# Fitting a nanobody to the strands and loops of a cupin

This site asks a binder to handle several kinds of chemistry at once. On a cupin from Betaproteobacteria, hydrophobic side chains lie among charged ones, and exposed backbone groups need hydrogen-bond partners if they are to be buried. A binder has to cover the oily parts without stranding the polar ones.

The target sequence is: MTTQGFVASHAKDARFERGLRSFFEYRDLGIHEATQGRVAAHVIRAAGGAAFLSQPHLHRTAFQLVYVLKGWIEFEYEGQGVVRLEAGSCVYQPPGIRHQELGHSDNVELFEVVLPGDFKTEEVSSVNP

The starting binder, a 117-residue nanobody, is: QVQLQESGGGLVQAGGSLRLSCKASGILLSDYLTTWYRQAPGKERELVALIFTDGTTNTVDSVKGRFTISRDNVQNTVYLEMNNLKPEDTAVYYCNAKAPGVPDSYWGQGTQVTVSS

Modelled complex:
């Protein structure tokens, strides 16, 4: 039986690190370690500097939720068209749904929860095959 | 009935400039996400630049600093200003208009851009 750890992460102690895309920074919330990799959670924000359109992709997840804390972000999703998410918006991204980020505000901040905490991302040629 | 009409393509030498236009009828482009796609021979269609309903724009990295998208709401037209053109920019360029929350969209017929060395 694996015991889950307790963790509290406070904004005053936050550290943001650049992710794979240079225009976003990620604040680890300690969930991955506390759950022994079963869950990951981050606050994600715009890193400043010039942004550009990324390729369409999908995630090999069992669960992925994104909640917008500040600003806005807009995606095109397979079968759903263009979806603009603003502060207070929440999206559930089903396993393997193709999507492409179309843009975001300079002040965007997101909260993300994903299971498993380690998952694969695959670039695809288009949002709608 | 909705129509998107691209124009402004042609043959240009490397380092040259072109301005593409996408004029709409039957819709107001200010209510739509308007995008430019391109498709080179033997390749899949790729998004190049977009302009949101609020006028915010985005472009792919390979054309950043060289291409600029803009909208004239009076003329109901979206432009793609293409500068410092390279042979790899050779493609058919398509205008597309997407309504929020709707998977379907409107397409123009395309305009050919050919960049010679």
């Amino acid at each position: 039986m694996t015991t889950q750890g307790f963790v509290a992460s406070h904004a005053k102690d936050a550290r943001f690190e650049r992710g794979l895309r240079s225009f976003f920074e990620y604040r680890d919330l300690g969930i991955h370690e506390a759950t022994q990799g079963r869950v990951a959670a981050h606050v994600i924000r715009a890193a400043g500097g010039a942004a550009f359109l990324s390729q369409p992709h999908l995630h090999r997840t069992a669960f992925q939720l994104v909640y917008v804390l500040k600003g806005w972000i807009e995606f095109e999703y397979e079968g759903q068209g263009v979806v603009r998410l603003e502060a207070g918006s929440c999206v559930y991204q089903p396993p393997g749904i193709r999507h492409q980020e179309l843009g975001h505000s300079d002040n965007v901040e997101l909260f993300e929860v994903v299971l498993p905490g380690d998952f694969k991302t695959e670039e695809v040629s288009s949002v709608n095959p | 009935q909705v129509q998107l009409q691209e124009s402004g393509g042609g043959l240009v030498q490397a380092g040259g400039s072109l301005r593409l236009s996408c004029k709409a009828s039957g819709i107001l482009l200010s209510d739509y996400l308007t995008t430019w796609y391109r498709q080179a021979p033997g390749k899949e269609r790729e998004l190049v630049a977009l302009i949101f309903t609020d006028g915010t724009t985005n472009t792919v990295d390979s054309v950043k600093g060289r291409f600029t998208i803009s909208r004239d709401n009076v003329q109901n037209t979206v432009y793609l200003e293409m500068n410092n053109l390279k042979p790899e920019d050779t493609a058919v360029y398509y205008c597309n208009a997407k309504a929020p929350g709707v998977p379907d969209s409107y397409w123009g017929q395309g305009t050919q851009v050919t960049v010679s060395s």

Residues are numbered sequentially along each chain, not by an antibody scheme. All structures and effects here are predictions from a structural model, plausible but untested by experiment. Each variant carries one mutation and is compared with the baseline, the best design up to that point.

## CDR3 beside the target's Q80

Does P103D, in the binder's CDR3, help, hurt or make no difference?

It is predicted to hurt badly. The binder's P103 rests against the target's Q80, and with aspartate there the model finds no reliable placement for the nanobody. Proline restrains a loop and offers a nonpolar ring, whereas aspartate is more flexible and negatively charged. Either difference could be responsible. The baseline keeps P103.

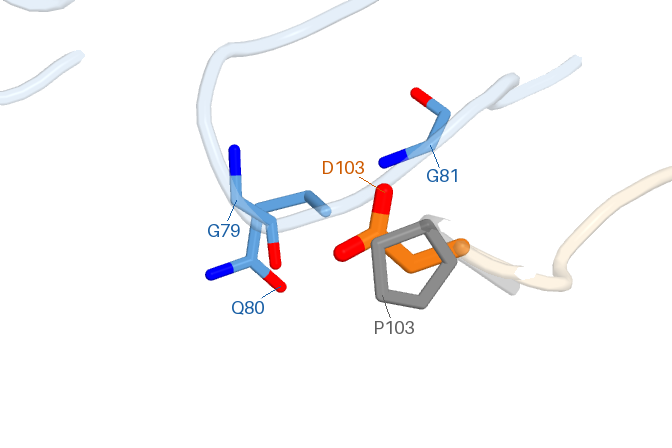
The binder's P103D beside target residues G79, Q80 and G81, with the old side chain in gray, the new one in orange and the target's residues in blue. Here and below, any dashes link polar atoms that lie close in one sampled model; the text follows the consensus of the predictions, so the two can differ.

## The CDR2 face and neighboring CDR1

Will the target be bound less tightly after N58P in CDR2?

Yes, much less tightly, according to the prediction. The binder's N58 lies against the target's L53 and hydrogen-bonds to the backbone of the target's L102. Proline has no polar side chain to make that bond and also constrains its own backbone, which may be why the variant has no convincing bound arrangement. N58 stays.

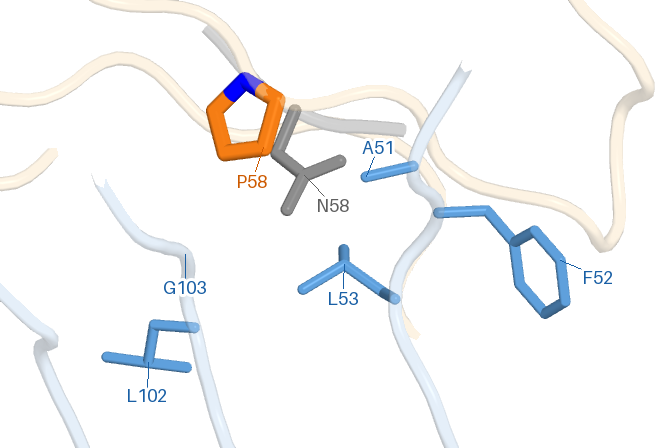
N58P laid onto the earlier design's pose, near the target's F52, L53, L102 and G103.

Is F52L, also in CDR2, expected to increase affinity for the target?

Yes, an increase is expected. The binder's F52 contacts the target's E74, L102 and G103. Leucine keeps E74, leaves the other two and reaches the target's W72, while the binder's P103 loses its contact with Q80. A smaller, more flexible hydrophobic side chain perhaps settles more comfortably against the tryptophan ring. F52L joins the baseline.

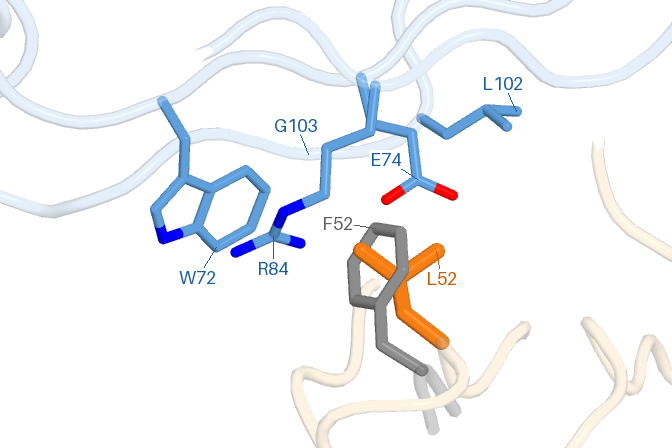
F52L among the target's W72, E74, L102 and G103.

Is N58Y likely to be harmful to binding?

Yes, it is likely very harmful. In this baseline the binder's N58 hydrogen-bonds to the target backbone at both L53 and L102, besides lying against L53. With tyrosine, the model cannot settle on a complex. Tyrosine can form hydrogen bonds, but its hydroxyl sits at the far end of a large ring, probably too far out to replace a compact amide. The mutation is dropped.

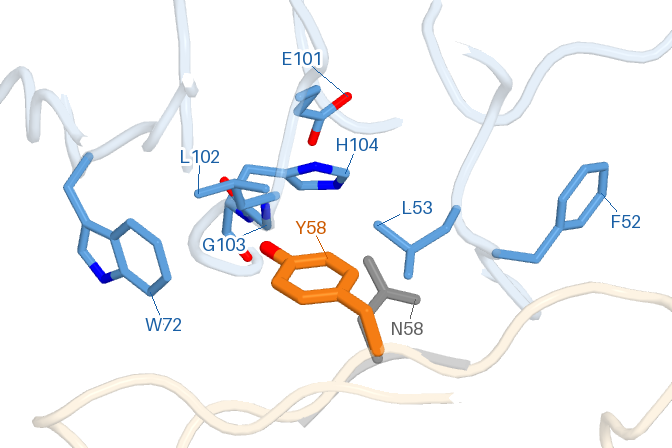
N58Y overlaid on the earlier design's pose, with the target's L53, W72, L102 and G103.

Does L33F, in CDR1, make this binder stickier to the target?

No, it is predicted to be far less sticky. The binder's L33 makes a hydrophobic contact with the target's V82, and the phenylalanine variant cannot be placed with any confidence. Both side chains are nonpolar, so shape is the likely problem: a broad, rigid ring may not fit where leucine does. The baseline is unchanged.

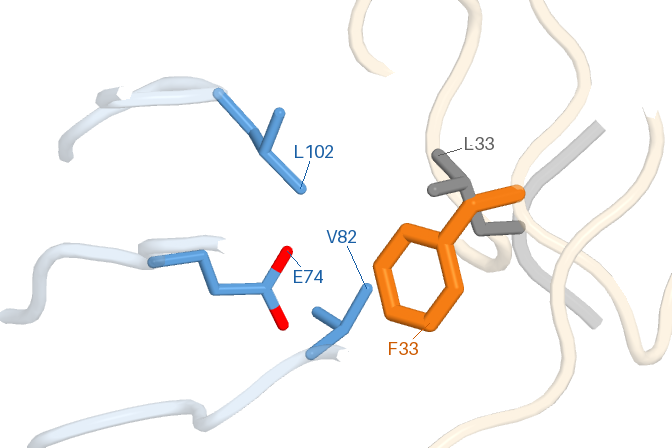
L33F with the target's E74, V82 and L102.

## Where CDR3 and CDR2 meet the target's backbone

Is G101L, in CDR3, something I'd regret ordering, binding-wise?

Not really, since predicted binding is about the same. The binder's G101 forms a backbone-to-backbone hydrogen bond with the target's V82. Leucine preserves it and adds no contact of its own. Such a bond needs no particular side chain, which probably explains the tolerance. With nothing gained, the baseline keeps glycine.

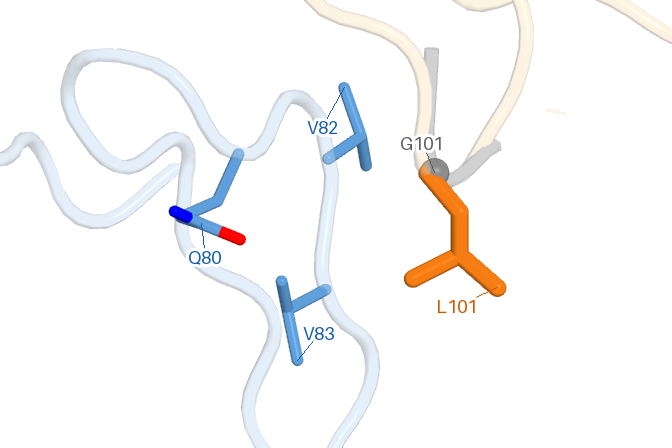
G101L alongside the target's Q80, V82 and V83.

How does N58V rate: helpful, harmful or neutral?

The model rates it severely harmful. Valine is close to asparagine in size, but its side chain cannot make the hydrogen bonds that the binder's N58 forms with the target backbone at L53 and L102. No dependable pose emerges. This suggests that a compact side chain is not enough here, even with the target's hydrophobic L53 next door. Asparagine remains.

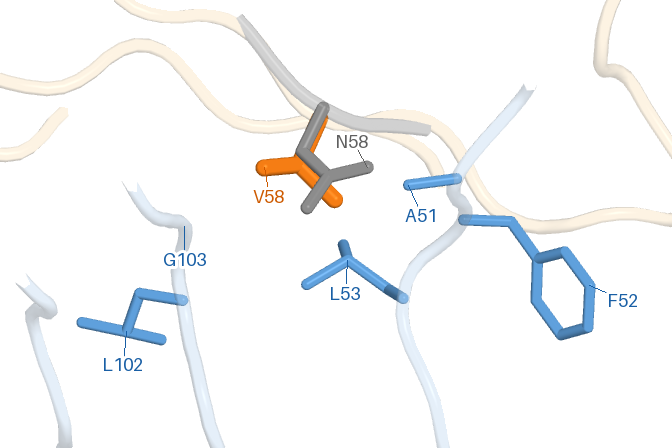
N58V superimposed on the earlier design's pose, beside the target's F52, L53 and L102.

Will the binder hold the target less tightly after G101H?

No, it is expected to hold about equally tightly. Like glycine, histidine makes the backbone hydrogen bond with the target's V82, and it also touches the target's V83. That extra contact brings no clear benefit, so the backbone seems to do the useful work at this position. The variant is not carried forward.

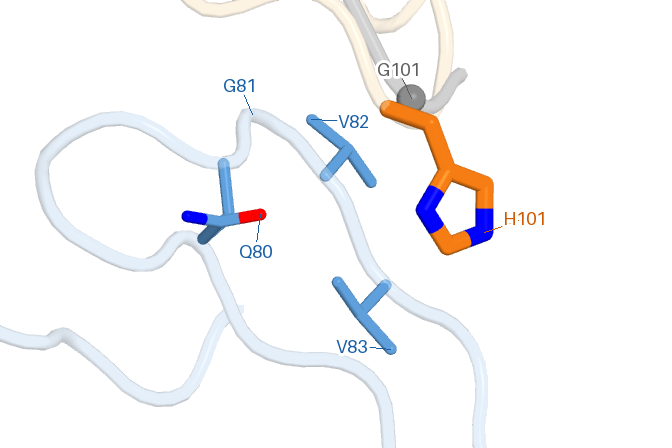
G101H next to the target's Q80, G81, V82 and V83.

## CDR2 side chains and their surroundings

Is L52R expected to raise the binder's affinity?

No, a decrease is expected. Arginine keeps leucine's contacts with the target's W72 and E74, and adds a salt bridge to E74 and a hydrogen bond to the backbone of the target's L102. However, it also brings a positive charge close to the target's R84.

Other contacts disappear too. The binder's D54 loses its salt bridge with R84, its T56 leaves W72, and its N58 loses the hydrogen bond to the L53 backbone. Repulsion and these losses plausibly outweigh the new bonds, which shows why a salt bridge has to be judged together with its neighbors. L52 stays.

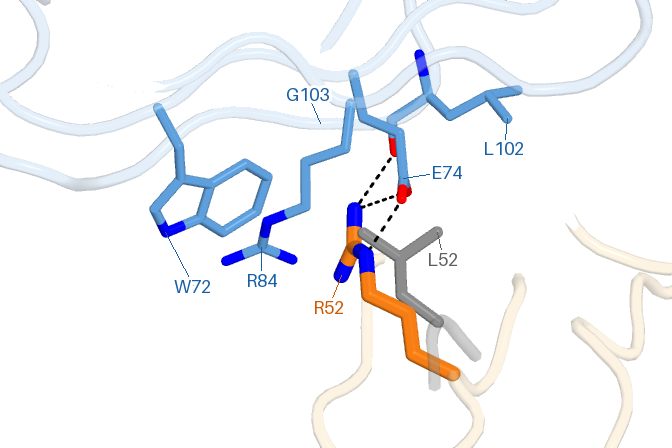
L52R with the target's W72, E74, R84 and L102.

Is N58K likely to damage binding?

Yes, the predicted damage is severe. Lysine replaces the short, neutral amide that bonds to the target backbone at L53 and L102, and the model no longer gives a trustworthy complex. Although lysine can donate hydrogen bonds, it is probably too long to reproduce that geometry, and its charge would be costly to bury. The mutation is set aside.

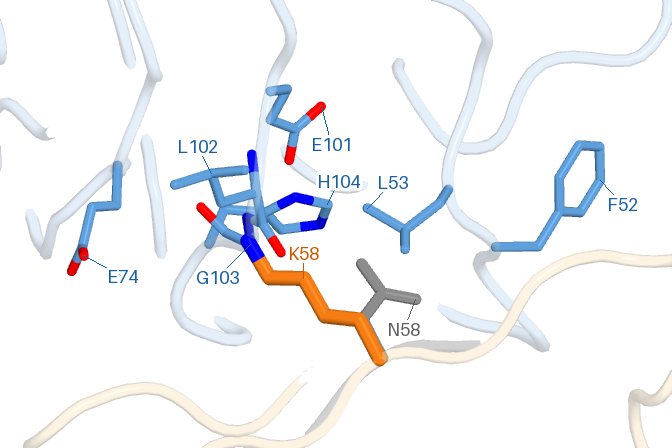
N58K laid onto the earlier design's pose, near the target's L53, E74, E101 and L102.

Does N58S make the nanobody stickier?

No, it is modelled as less sticky, though the drop is smaller than with proline, tyrosine, valine or lysine. Serine still touches the target's L53 but makes neither of asparagine's hydrogen bonds to the target backbone. The binder's L33 picks up a contact with the target's L102, which does not make up the difference. A small polar side chain apparently fits, yet lacks the reach and bonding groups of the amide. The baseline retains N58.

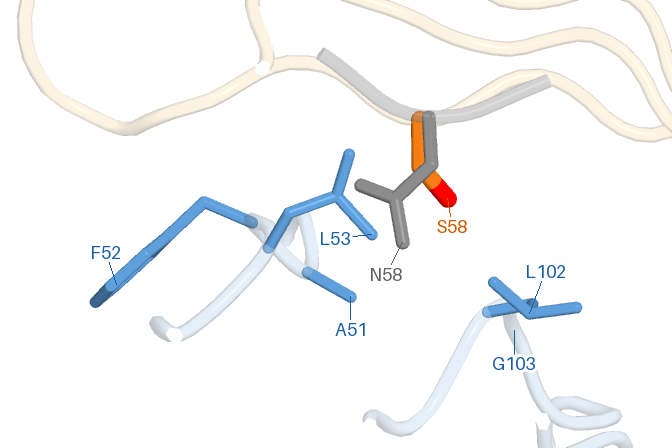
N58S beside the target's F52, L53, L102 and G103.

Would I regret ordering L52P, as far as binding goes?

Probably, because predicted binding gets much worse. The binder's L52 lies against the target's W72 and E74, whereas the proline variant has no well-defined place on the target. Proline is nonpolar, but it has less reach than leucine and lacks a backbone NH, so it may both miss the tryptophan and distort CDR2. Leucine is kept.

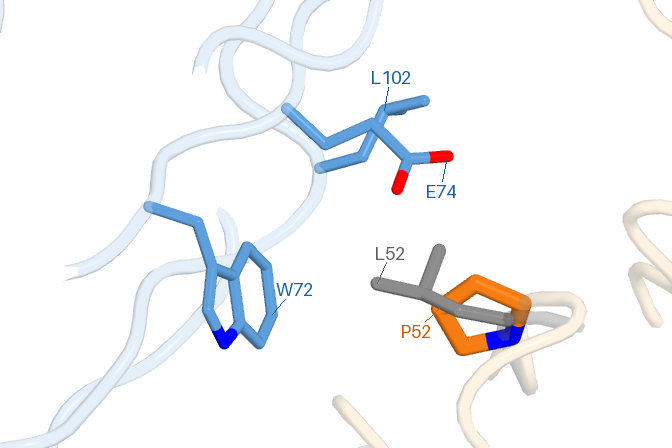
L52P overlaid on the earlier design's pose, with the target's W72, E74 and L102.

## Around the target's V82

Does P100Y, in CDR3, help, hurt or leave binding as it is?

It is predicted to help greatly. The binder's P100 only grazes the target's V82. Tyrosine lies against both V82 and the target's E74 and hydrogen-bonds to E74. A ring tipped with a hydroxyl suits a spot where a hydrophobic side chain neighbors an acidic one.

The loop also gains backbone-to-backbone hydrogen bonds, from the binder's A99 to the target's V82 and from the binder's V102 to the target's Q80. The binder's L33 reaches the target's L102, while its K98 loses a salt bridge with the target's E76. Removing proline may free CDR3 to pair more closely with the target's strand, so the benefit need not come from the tyrosine ring alone. P100Y enters the baseline.

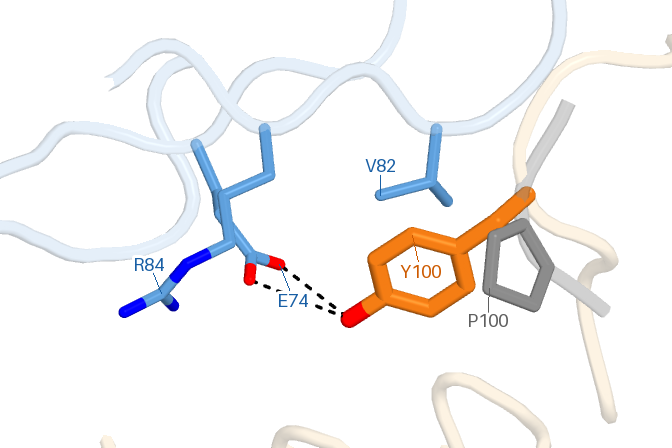
P100Y with the target's E74, V82 and R84.

Will the target be held less tightly after L33I in CDR1?

No, more tightly, the model predicts. The binder's L33 now touches the target's V82 and L102, and isoleucine keeps only V82. Meanwhile the binder's K98 regains its salt bridge with the target's E76 and comes to rest against V82. Isoleucine is the same size as leucine but branches nearer the backbone, so the gain may come from letting its neighbors sit better. L33I is carried forward.

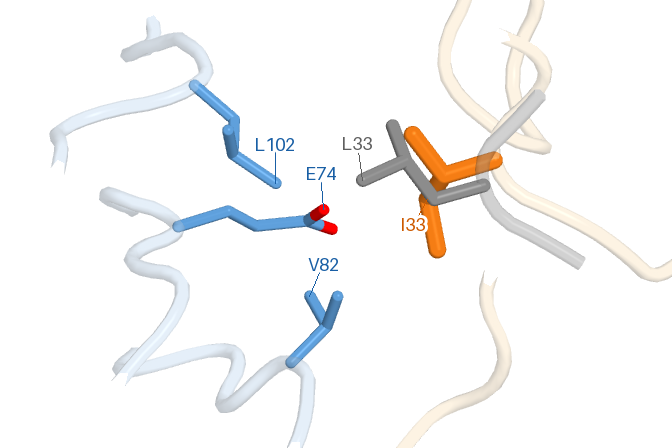
L33I near the target's E74, V82 and L102.

## CDR2 against the target's L53 and L102

Is L50F expected to increase affinity?

No, a large decrease is expected. The binder's L50 touches both L53 and L102 of the target, while phenylalanine touches only L102. The binder's N58 also loses its contact with L53 and its hydrogen bond to the L102 backbone, and the binder's L52 comes away from the target's E74. The larger ring seems to push this closely fitted patch out of alignment. The baseline keeps L50.

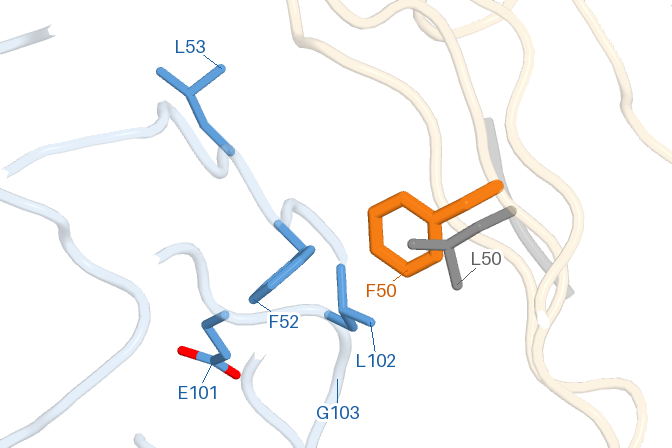
L50F among the target's F52, L53, E101 and L102.

## What this target wants from a binder

The best design combines L33I, F52L and P100Y. It is predicted to bind far better than the starting nanobody, and the model is confident of its interface.

Its sequence is: QVQLQESGGGLVQAGGSLRLSCKASGILLSDYITTWYRQAPGKERELVALILTDGTTNTVDSVKGRFTISRDNVQNTVYLEMNNLKPEDTAVYYCNAKAYGVPDSYWGQGTQVTVSS

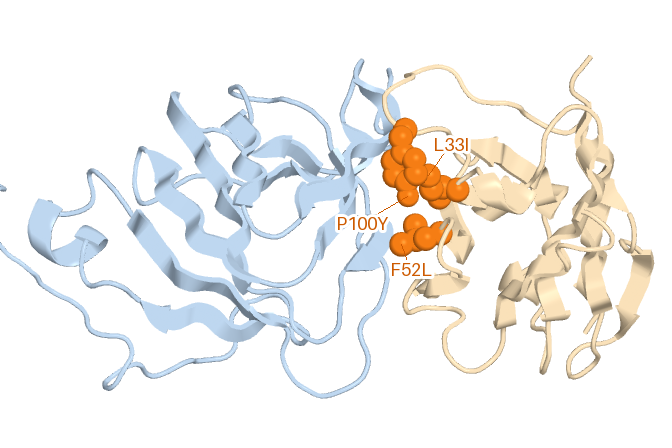
The whole final complex, with the target in pale blue, the binder in pale orange and the side chains that differ from the start as orange spheres.

The predictions favor medium-sized aliphatic side chains on the target's hydrophobic patches: the binder's I33 on V82, its L50 on L53 and L102, and its L52 on W72. Leucine or isoleucine does better than phenylalanine at each of these positions. At binder position 58 they favor asparagine over every substitute tried, probably because its short amide bonds to the target backbone at both L53 and L102.

In CDR3 they favor tyrosine at position 100, covering the target's V82 and bonding to its E74. The binder's A99 and G101 pair with the V82 backbone, and its K98 forms a salt bridge with the target's E76. Position 101 accepts leucine or histidine without clear gain. The binder's framework residues E44, L47, V60, D61 and K64 also contact the target's loops, but their importance is untested.

The changes to avoid, on these predictions, are added bulk at binder positions 33 and 50, loss of the amide at 58, proline at 52, aspartate in place of P103, and arginine at 52, where its charge comes close to the target's R84.